# Mutating a nanobody against a bacterial type-4 uracil-DNA glycosylase

Target, type-4 uracil-DNA glycosylase: MPKSAEPKDVPGAERYLPEDRGLNSLEHAASGCQGCTLYQDATQTVFGHGKAEAPVMLVGEQPGDREDQEGQPFVGPAGRLLMRALADAGVDPALTYQTNAVKHFKFKRQGKRRIHQKPGRTEVVACRPWLIAEIQALQPQLIVCLGATAAQSLLGSTFRVTAHRGERLRLPATLDVGVEAEPVVMATVHPSSLLRDQSDHRQENYESFVADLRSAASALPAMFRSDRHG

Starting nanobody, numbered sequentially along the chain: QVQLVESGGGLVQAGGSLRLSCAASGFTSGIYIMAWYRQAPGKEREWVAAISIGKGLTRYADSVKGRFTISRDNAKNTVYLQMNSLKPEDTAVYYCNVARLGPGLDLVYYWGQGTQVTVSA

Folding the sequences together gives this model.
Amino acid sequence: MPKSAEPKDVPGAERYLPEDRGLNSLEHAASGCQGCTLYQDATQTVFGHGKAEAPVMLVGEQPGDREDQEGQPFVGPAGRLLMRALADAGVDPALTYQTNAVKHFKFKRQGKRRIHQKPGRTEVVACRPWLIAEIQALQPQLIVCLGATAAQSLLGSTFRVTAHRGERLRLPATLDVGVEAEPVVMATVHPSSLLRDQSDHRQENYESFVADLRSAASALPAMFRSDRHG
Amino acid sequence: QVQLVESGGGLVQAGGSLRLSCAASGFTSGIYIMAWYRQAPGKEREWVAAISIGKGLTRYADSVKGRFTISRDNAKNTVYLQMNSLKPEDTAVYYCNVARLGPGLDLVYYWGQGTQVTVSA
């Protein structure tokens, strides 16, 4: 049997984008998004969270079980690890906007448990208009892609995090985001992989993650790494 | 080629106001951040204010918050520093600073020649 054509059958998020492209209006409109099938089983849309002036945008894969229930990204154990790693890297977490490539939790039911499932290419592509709109509204100086799903959403479907982690990159011109000052983009591992790391190298892998975040932060002048008074 | 030209400096009495301008020219690609620094005689150069390109996020040193406002004219690559309630301690040479990304995506800084601000008691 051929691979499912479900990817091509979904409407995509673009038709759900509001005329007002401010982050609050985007979040409100995204709550009704039916651009892929994931809304059918997820509890809610989980949109990005953070200040509109944040210079750092953090992009993960998708909401997890707790994020789906609470309606905010990065509130589970991986999110707490990420916030600790940012602090260790000298980045004030309050200067970050956190979001995901896919805005709905994808899972299989196994009894009463909801078992995380990696988003497929169809869901990533269908949801990408929200991520592009977030970039346009936020106009960040720095984007950090956390894991392969986020990196492939913005840097291309063949992008390999293991081959390019820590490298300073640009968004592909084909995304056509249209921002005046294009961000620096860097890819690293997803913090959930550090939580599940049972190897003898767990501490080294955490330190590598912090080093990636510190290297990314050096693309910002020091006055933009700390919280500001306004 | 690349030029940063400051203007608007001068002598003013304490409590007065000045508006500094910095015109940036010769940049073939976008500027990333624009900022003002100052250096008083015998002191290290210190950061005063910064504005990001695009969203226009502003940041201020504690010593100037509430008195100084940085702003930008997007159409002209010009940054301004409105300085109100000036104090003798604000006396310094004020430098325009531009940050952009170099070919390796690292920050490259450009500096103007400075404009003198003198605040008399």
């Amino acid at each position: 049997m051929p691979k499912s054509a479900e990817p091509k059958d979904v409407p995509g998020a673009e038709r759900y984008l509001p005329e007002d492209r401010g982050l609050n209006s985007l979040e409100h409109a995204a709550s009704g998004c039916q651009g892929c099938t994931l809304y059918q089983d997820a509890t809610q849309t989980v949109f990005g969270h953070g200040k509109a002036e944040a210079p750092v945008m953090l992009v993960g894969e998708q909401p997890g079980d707790r994020e789906d229930q609470e309606g905010q990204p990065f509130v589970g154990p991986a999110g707490r690890l990420l916030m600790r790693a940012l602090a260790d890297a000298g980045v004030d977490p309050a200067l970050t906007y956190q979001t995901n490539a896919v805005k709905h939790f994808k899972f299989k039911r196994q009894g009463k448990r909801r078992i995380h499932q990696k988003p497929g290419r169809t869901e990533v592509v269908a949801c990408r208009p929200w991520l592009i709109a977030e970039i346009q509204a936020l106009q960040p100086q720095l984007i950090v892609c956390l894991g392969a799903t986020a990196a492939q959403s913005l840097l291309g479907s063949t992008f390999r995090v293991t081959a390019h982690r820590g490298e300073r990159l640009r968004l592909p011109a084909t995304l056509d985001v249209g921002v005046e000052a294009e961000p620096v983009v860097m890819a690293t591992v997803h913090p959930s992989s550090l939580l599940r790391d049972q190897s003898d190298h767990r501490q080294e892998n955490y330190e590598s993650f912090v080093a990636d975040l510190r290297s990314a932060a050096s693309a910002l002048p020091a006055m933009f790494r700390s919280d500001r008074h306004g | 080629q690349v030029q940063l030209v400051e203007s608007g400096g001068g002598l003013v009495q304490a409590g007065g106001s000045l508006r500094l301008s910095c015109a940036a020219s010769g940049f073939t690609s976008g500027i990333y951040i624009m900022a003002w620094y100052r250096q008083a005689p015998g002191k290290e150069r210190e950061w005063v204010a910064a504005i990001s390109i695009g969203k226009g996020l502003t940041r201020y040193a504690d010593s100037v918050k509430g008195r100084f406002t940085i702003s930008r004219d997007n159409a002209k690559n010009t940054v301004y520093l409105q300085m109100n309630s000036l104090k003798p301690e604000d006396t310094a040479v004020y430098y325009c600073n531009v940050a952009r990304l170099g070919p390796g995506l690292d920050l490259v800084y450009y500096w103007g020649q400075g404009t003198q601000v003198t605040v008399s008691a």

The structures and binding effects here are computed predictions, not measurements.

## G54->D

Binder G54, in CDR2, grazes target Q139 and E180. Would aspartate make the modelled complex more or less stable?

Result: Less stable. D54 sits near the like-charged target E180, which loses its salt bridge to binder R72. Repulsion is the likely cause.

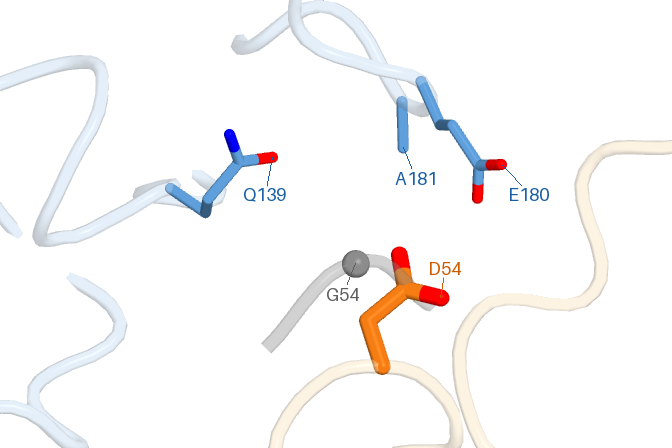
G54->D beside target Q139, E180 and A181, with the old side chain gray, the new one orange and target residues blue. Only one of the repeated predictions is pictured each time, with dashes for its possible hydrogen bonds; a bond that most other predictions lack is treated as absent in the text.

## S52->M

Binder S52, also in CDR2, rests against target F224. Is methionine predicted to weaken or strengthen the association?

Result: It strengthens it, and this mutant becomes the parent. M52 keeps F224 and reaches target P55. A longer, nonpolar side chain probably fills this hydrophobic spot better.

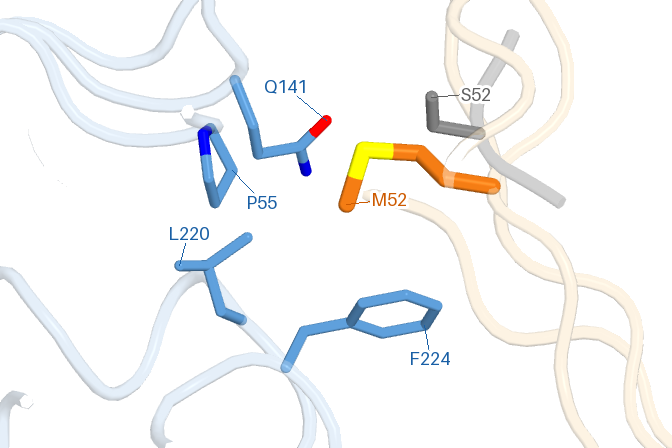
S52->M with target P55, Q141, L220 and F224.

## L107->Q

In CDR3, binder L107 lies against target A219, L220 and P221. Is glutamine a predicted improvement on the parent?

Result: No, a step backward. Q107 hydrogen-bonds to the backbone of target S218 and A219 but gives up leucine's packing, apparently a poor trade on a nonpolar patch.

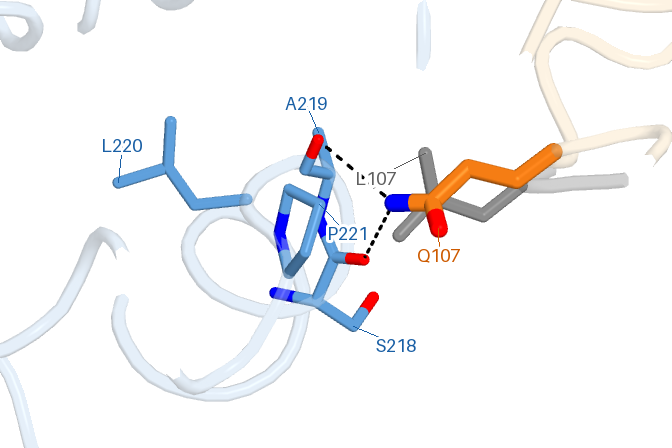
L107->Q with target S218, A219, L220 and P221.

## L101->S and L105->I

In CDR3, binder L101 touches target V184. Binder L105 packs along target R168, L169 and R170, its backbone hydrogen-bonding to R168. Which way does predicted binding move?

Result: Sharply downward. S101 scarcely reaches the target. I105 keeps the packing and adds V184, but the hydrogen bond disappears. Either mutation, or both, could be responsible.

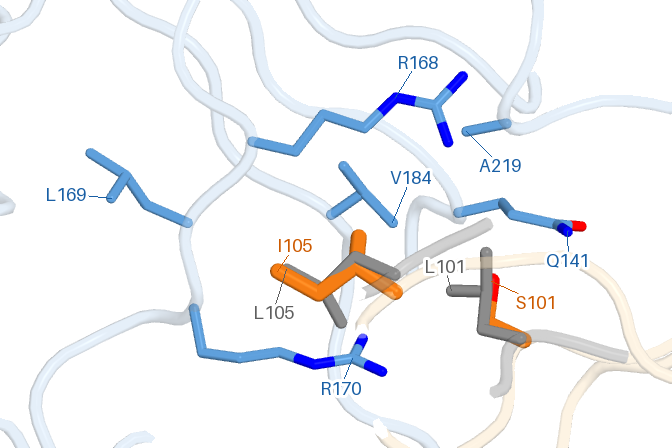
L101->S and L105->I with target R168, L169, R170 and V184.

## R59->S and L107->F

Binder R59, in CDR2, lies on target M223 and F224, hydrogen-bonds to the M223 backbone and forms a salt bridge with D227. Binder L107 covers target A219 through P221. Is this double mutant expected to stick better?

Result: No, much worse. S59 keeps the hydrogen bond and F224, but loses the salt bridge and M223 packing. F107 loses L220. Both sites seem to fit less well, though their effects cannot be separated.

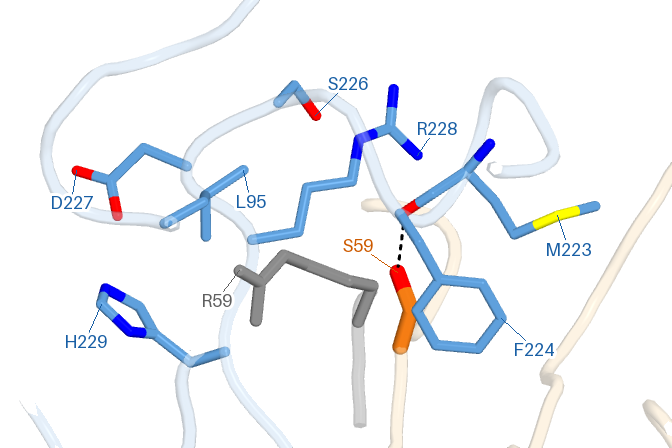
R59->S with target M223, F224 and D227.

## I51->L

Binder I51, in CDR2, only brushes target F224. Would leucine make the computed complex more or less stable?

Result: About equally stable, so I51 stays. Leucine is just as peripheral, which probably explains the tolerance.

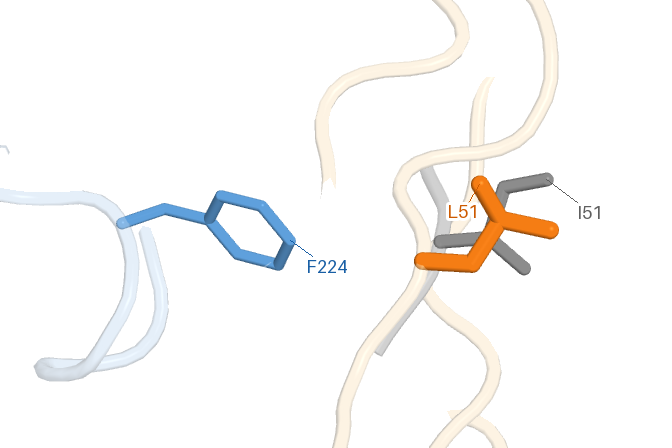
I51->L near target F224.

## I33->A

In CDR1, binder I33 presses against target P221 and F224. Does alanine weaken or strengthen the predicted association?

Result: It strengthens it, and I33->A joins S52->M in the parent. A33 hardly touches either residue, but neighboring binder Y32 gains packing on target A181 and hydrogen bonds to the backbone of E182 and V184. Removing bulk may let the loop settle differently.

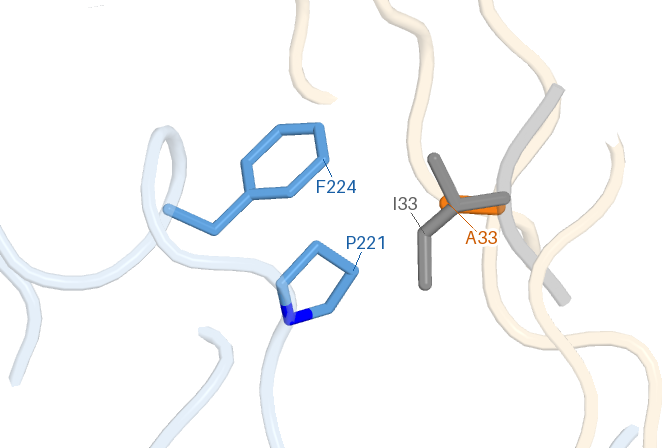
I33->A with target P221 and F224.

## L101->I and L105->P

Binder L101 still contacts target V184, while binder L105 spans target R168 through R170. Is this pair a predicted improvement on the parent?

Result: No, a large step backward. I101 slips off V184. P105 retains the backbone hydrogen bond to R168 but loses the packing along that stretch. Lost nonpolar contact is a plausible cause, and proline may also constrain the loop.

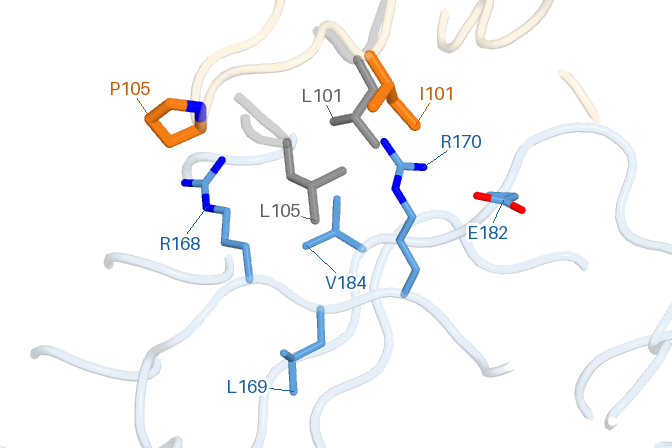
L101->I and L105->P with target R168, L169, R170, E182 and V184.

## K55->N

Binder K55, in CDR2, touches target E53 and L138 and hydrogen-bonds to the A137 backbone. In which direction does asparagine move predicted binding?

Result: Neither, and K55 is retained. N55 packs against target E53 and hydrogen-bonds to its backbone. One polar contact seems able to replace another here.

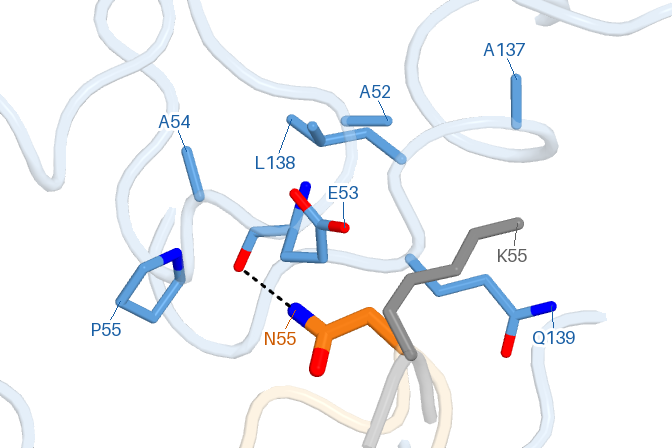
K55->N with target E53, A137 and L138.

## D106->A

In CDR3, binder D106 forms a salt bridge with target R168. Is alanine expected to make the binder stick better?

Result: No, it makes predicted binding worse. A106 barely reaches R168, and removing the negative charge beside that arginine is the likely cost.

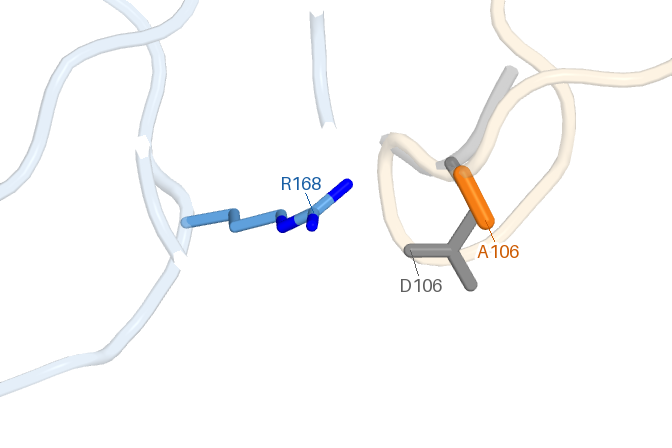
D106->A beside target R168.

## D106->E

Glutamate lengthens the same binder side chain, the partner of target R168. Would the modelled complex be more or less stable?

Result: About equally stable, and D106 remains. E106 also loses the salt bridge, yet without alanine's penalty. A nearby negative charge may therefore matter more than an exact pairing.

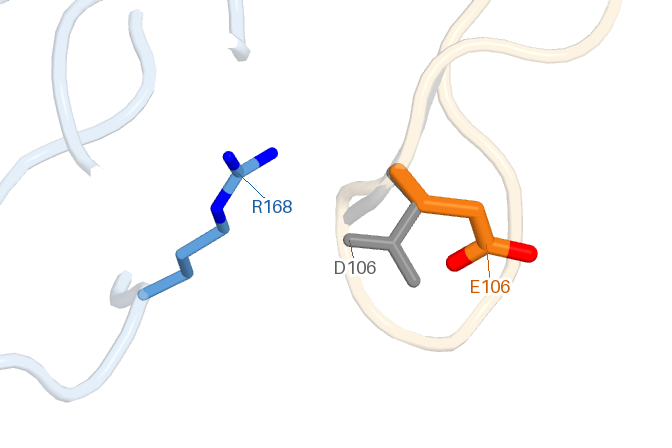
D106->E beside target R168.

## R59->Y

In the current parent, binder R59 rests on target M223 and F224. Is tyrosine predicted to weaken or strengthen the association?

Result: It weakens it greatly. Y59 keeps F224 and hydrogen-bonds to the backbone of target E53, but leaves M223. Binder Y32 also loses the contacts it gained with I33->A. Like serine, tyrosine lacks arginine's charge and M223 packing, either of which may matter.

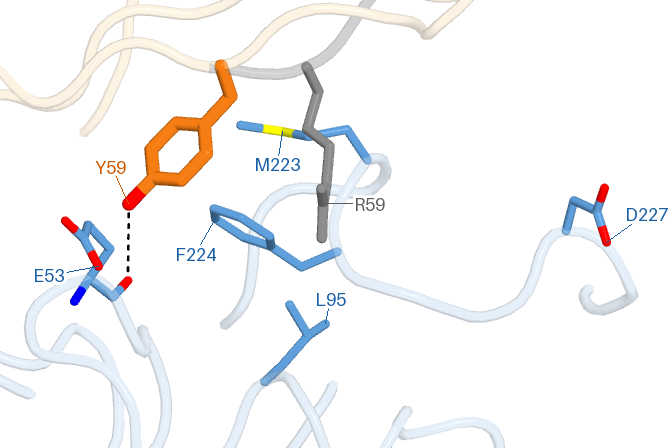
R59->Y with target E53, M223, F224 and D227.

## G102->I

Binder G102, in CDR3, makes only glancing contact with target R170. Is isoleucine a predicted improvement on the parent?

Result: No, roughly equal, so glycine stays. I102 remains marginal, suggesting that the extra bulk finds little to grip.

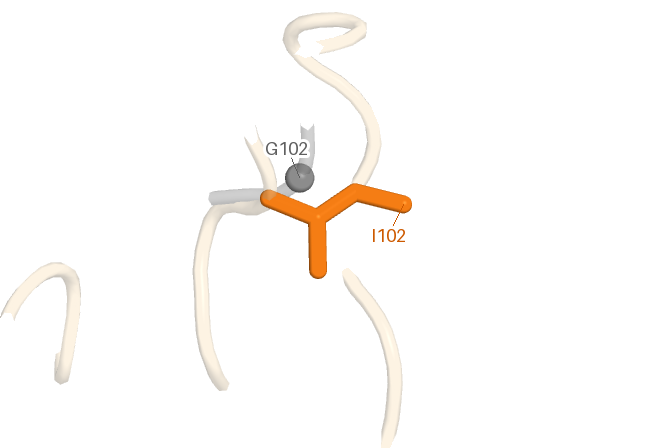
G102->I, with no target residue close enough to be drawn.

## Y32->V and Y109->F

Binder Y32, in CDR1, packs against target Q141, A181 and V184 and hydrogen-bonds to the backbone of Q141, E182 and V184. Binder Y109, in CDR3, skims target P221. Which way does predicted binding go?

Result: Upward, and both mutations enter the parent. V32 packs against Q141 and P221, while F109 has no consistent target contact. The tyrosine's hydrogen bonds vanish, as does the salt bridge from binder D106. The contacts do not readily explain the gain, and neither mutation can be credited alone.

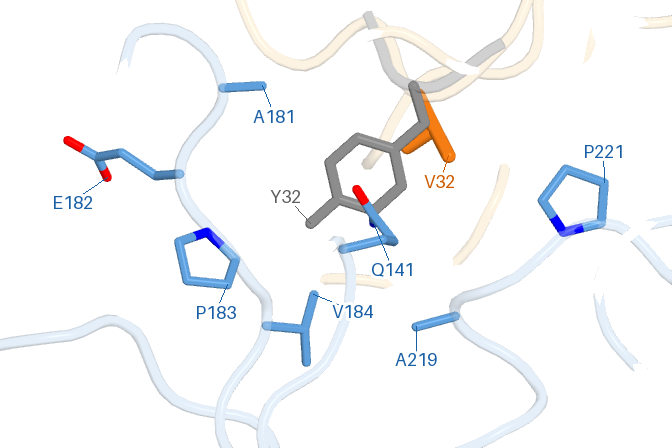
Y32->V with target Q141, A181, E182, V184 and P221.

## I53->V

Binder I53, in CDR2, now only grazes target A181. Is valine expected to make the binder stick better?

Result: No, predicted binding stays roughly where it was, and I53 is kept. Valine grazes A181 too, so the missing carbon apparently contributes little.

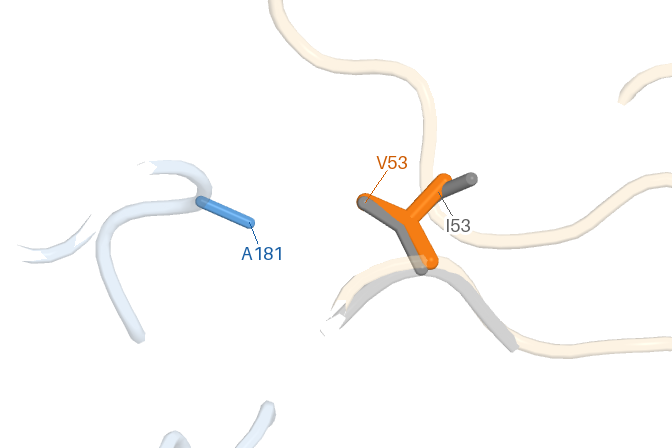
I53->V near target A181.

## L101->I

Binder L101, which sits against target V184, now changes on its own. Would isoleucine make the computed complex more or less stable?

Result: About equally stable, so leucine stays. I101 holds V184 and adds target A219. This points to L105->P as the main problem in the earlier pair, although the parent has since changed.

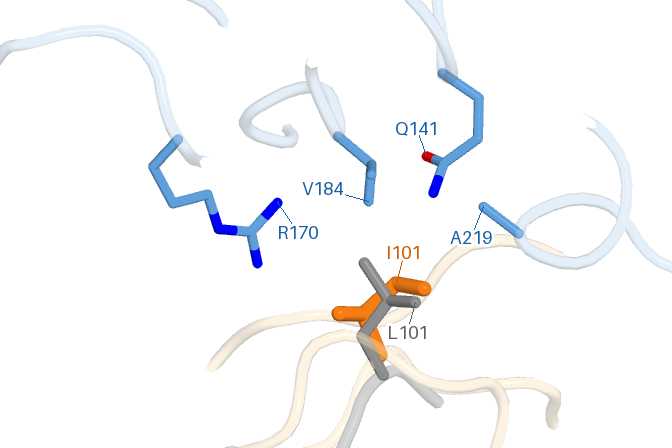
L101->I with target Q141, R170, V184 and A219.

## L107->R

Binder L107 still covers target A219, L220 and P221. Does arginine weaken or strengthen the predicted association?

Result: It weakens it. R107 preserves that packing and hydrogen-bonds to the backbone of target S218, but brings positive charge near target R225. Together with the glutamine mutant, this suggests that the patch disfavors polar side chains, with repulsion an added problem here.

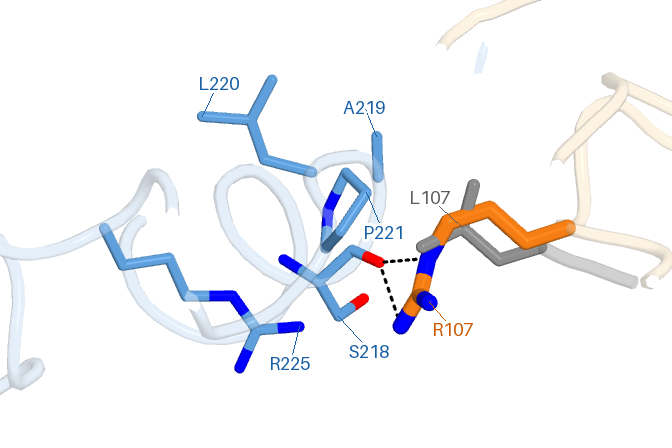
L107->R with target S218, A219, L220, P221 and R225.

## The best design

Carrying Y32->V, I33->A, S52->M and Y109->F, the best design has a confidently modelled interface and is predicted to bind far better than the start.

Final nanobody: QVQLVESGGGLVQAGGSLRLSCAASGFTSGIVAMAWYRQAPGKEREWVAAIMIGKGLTRYADSVKGRFTISRDNAKNTVYLQMNSLKPEDTAVYYCNVARLGPGLDLVFYWGQGTQVTVSA

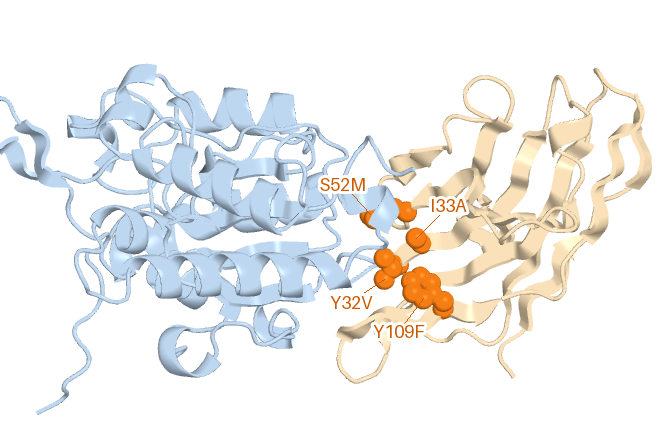
The final complex, with the target pale blue, the binder pale orange and side chains that differ from the start as orange spheres.

## What this target wants

The predictions favor nonpolar coverage of target P55, M223 and F224, supplied collectively by binder W47, A50, M52 and L57. Methionine beats serine at binder position 52. Arginine is preferred at 59, where it lies on M223 and F224 and can pair with target D227. In CDR1, smaller side chains fare well: alanine at 33, and valine at 32 when accompanied by F109.

In CDR3, the models favor leucine or isoleucine at 101 against target V184, leucine at 105 along R168 through R170, an acidic residue at 106 near R168, and leucine at 107 on A219 through P221. Binder positions 51, 53, 55 and 102 tolerate the substitutions tried, without gain.

The predictions argue against aspartate at 54 beside target E180, tyrosine at 59, alanine at 106, polar residues at 107 and probably proline at 105. New hydrogen bonds alone are no assurance of better predicted binding.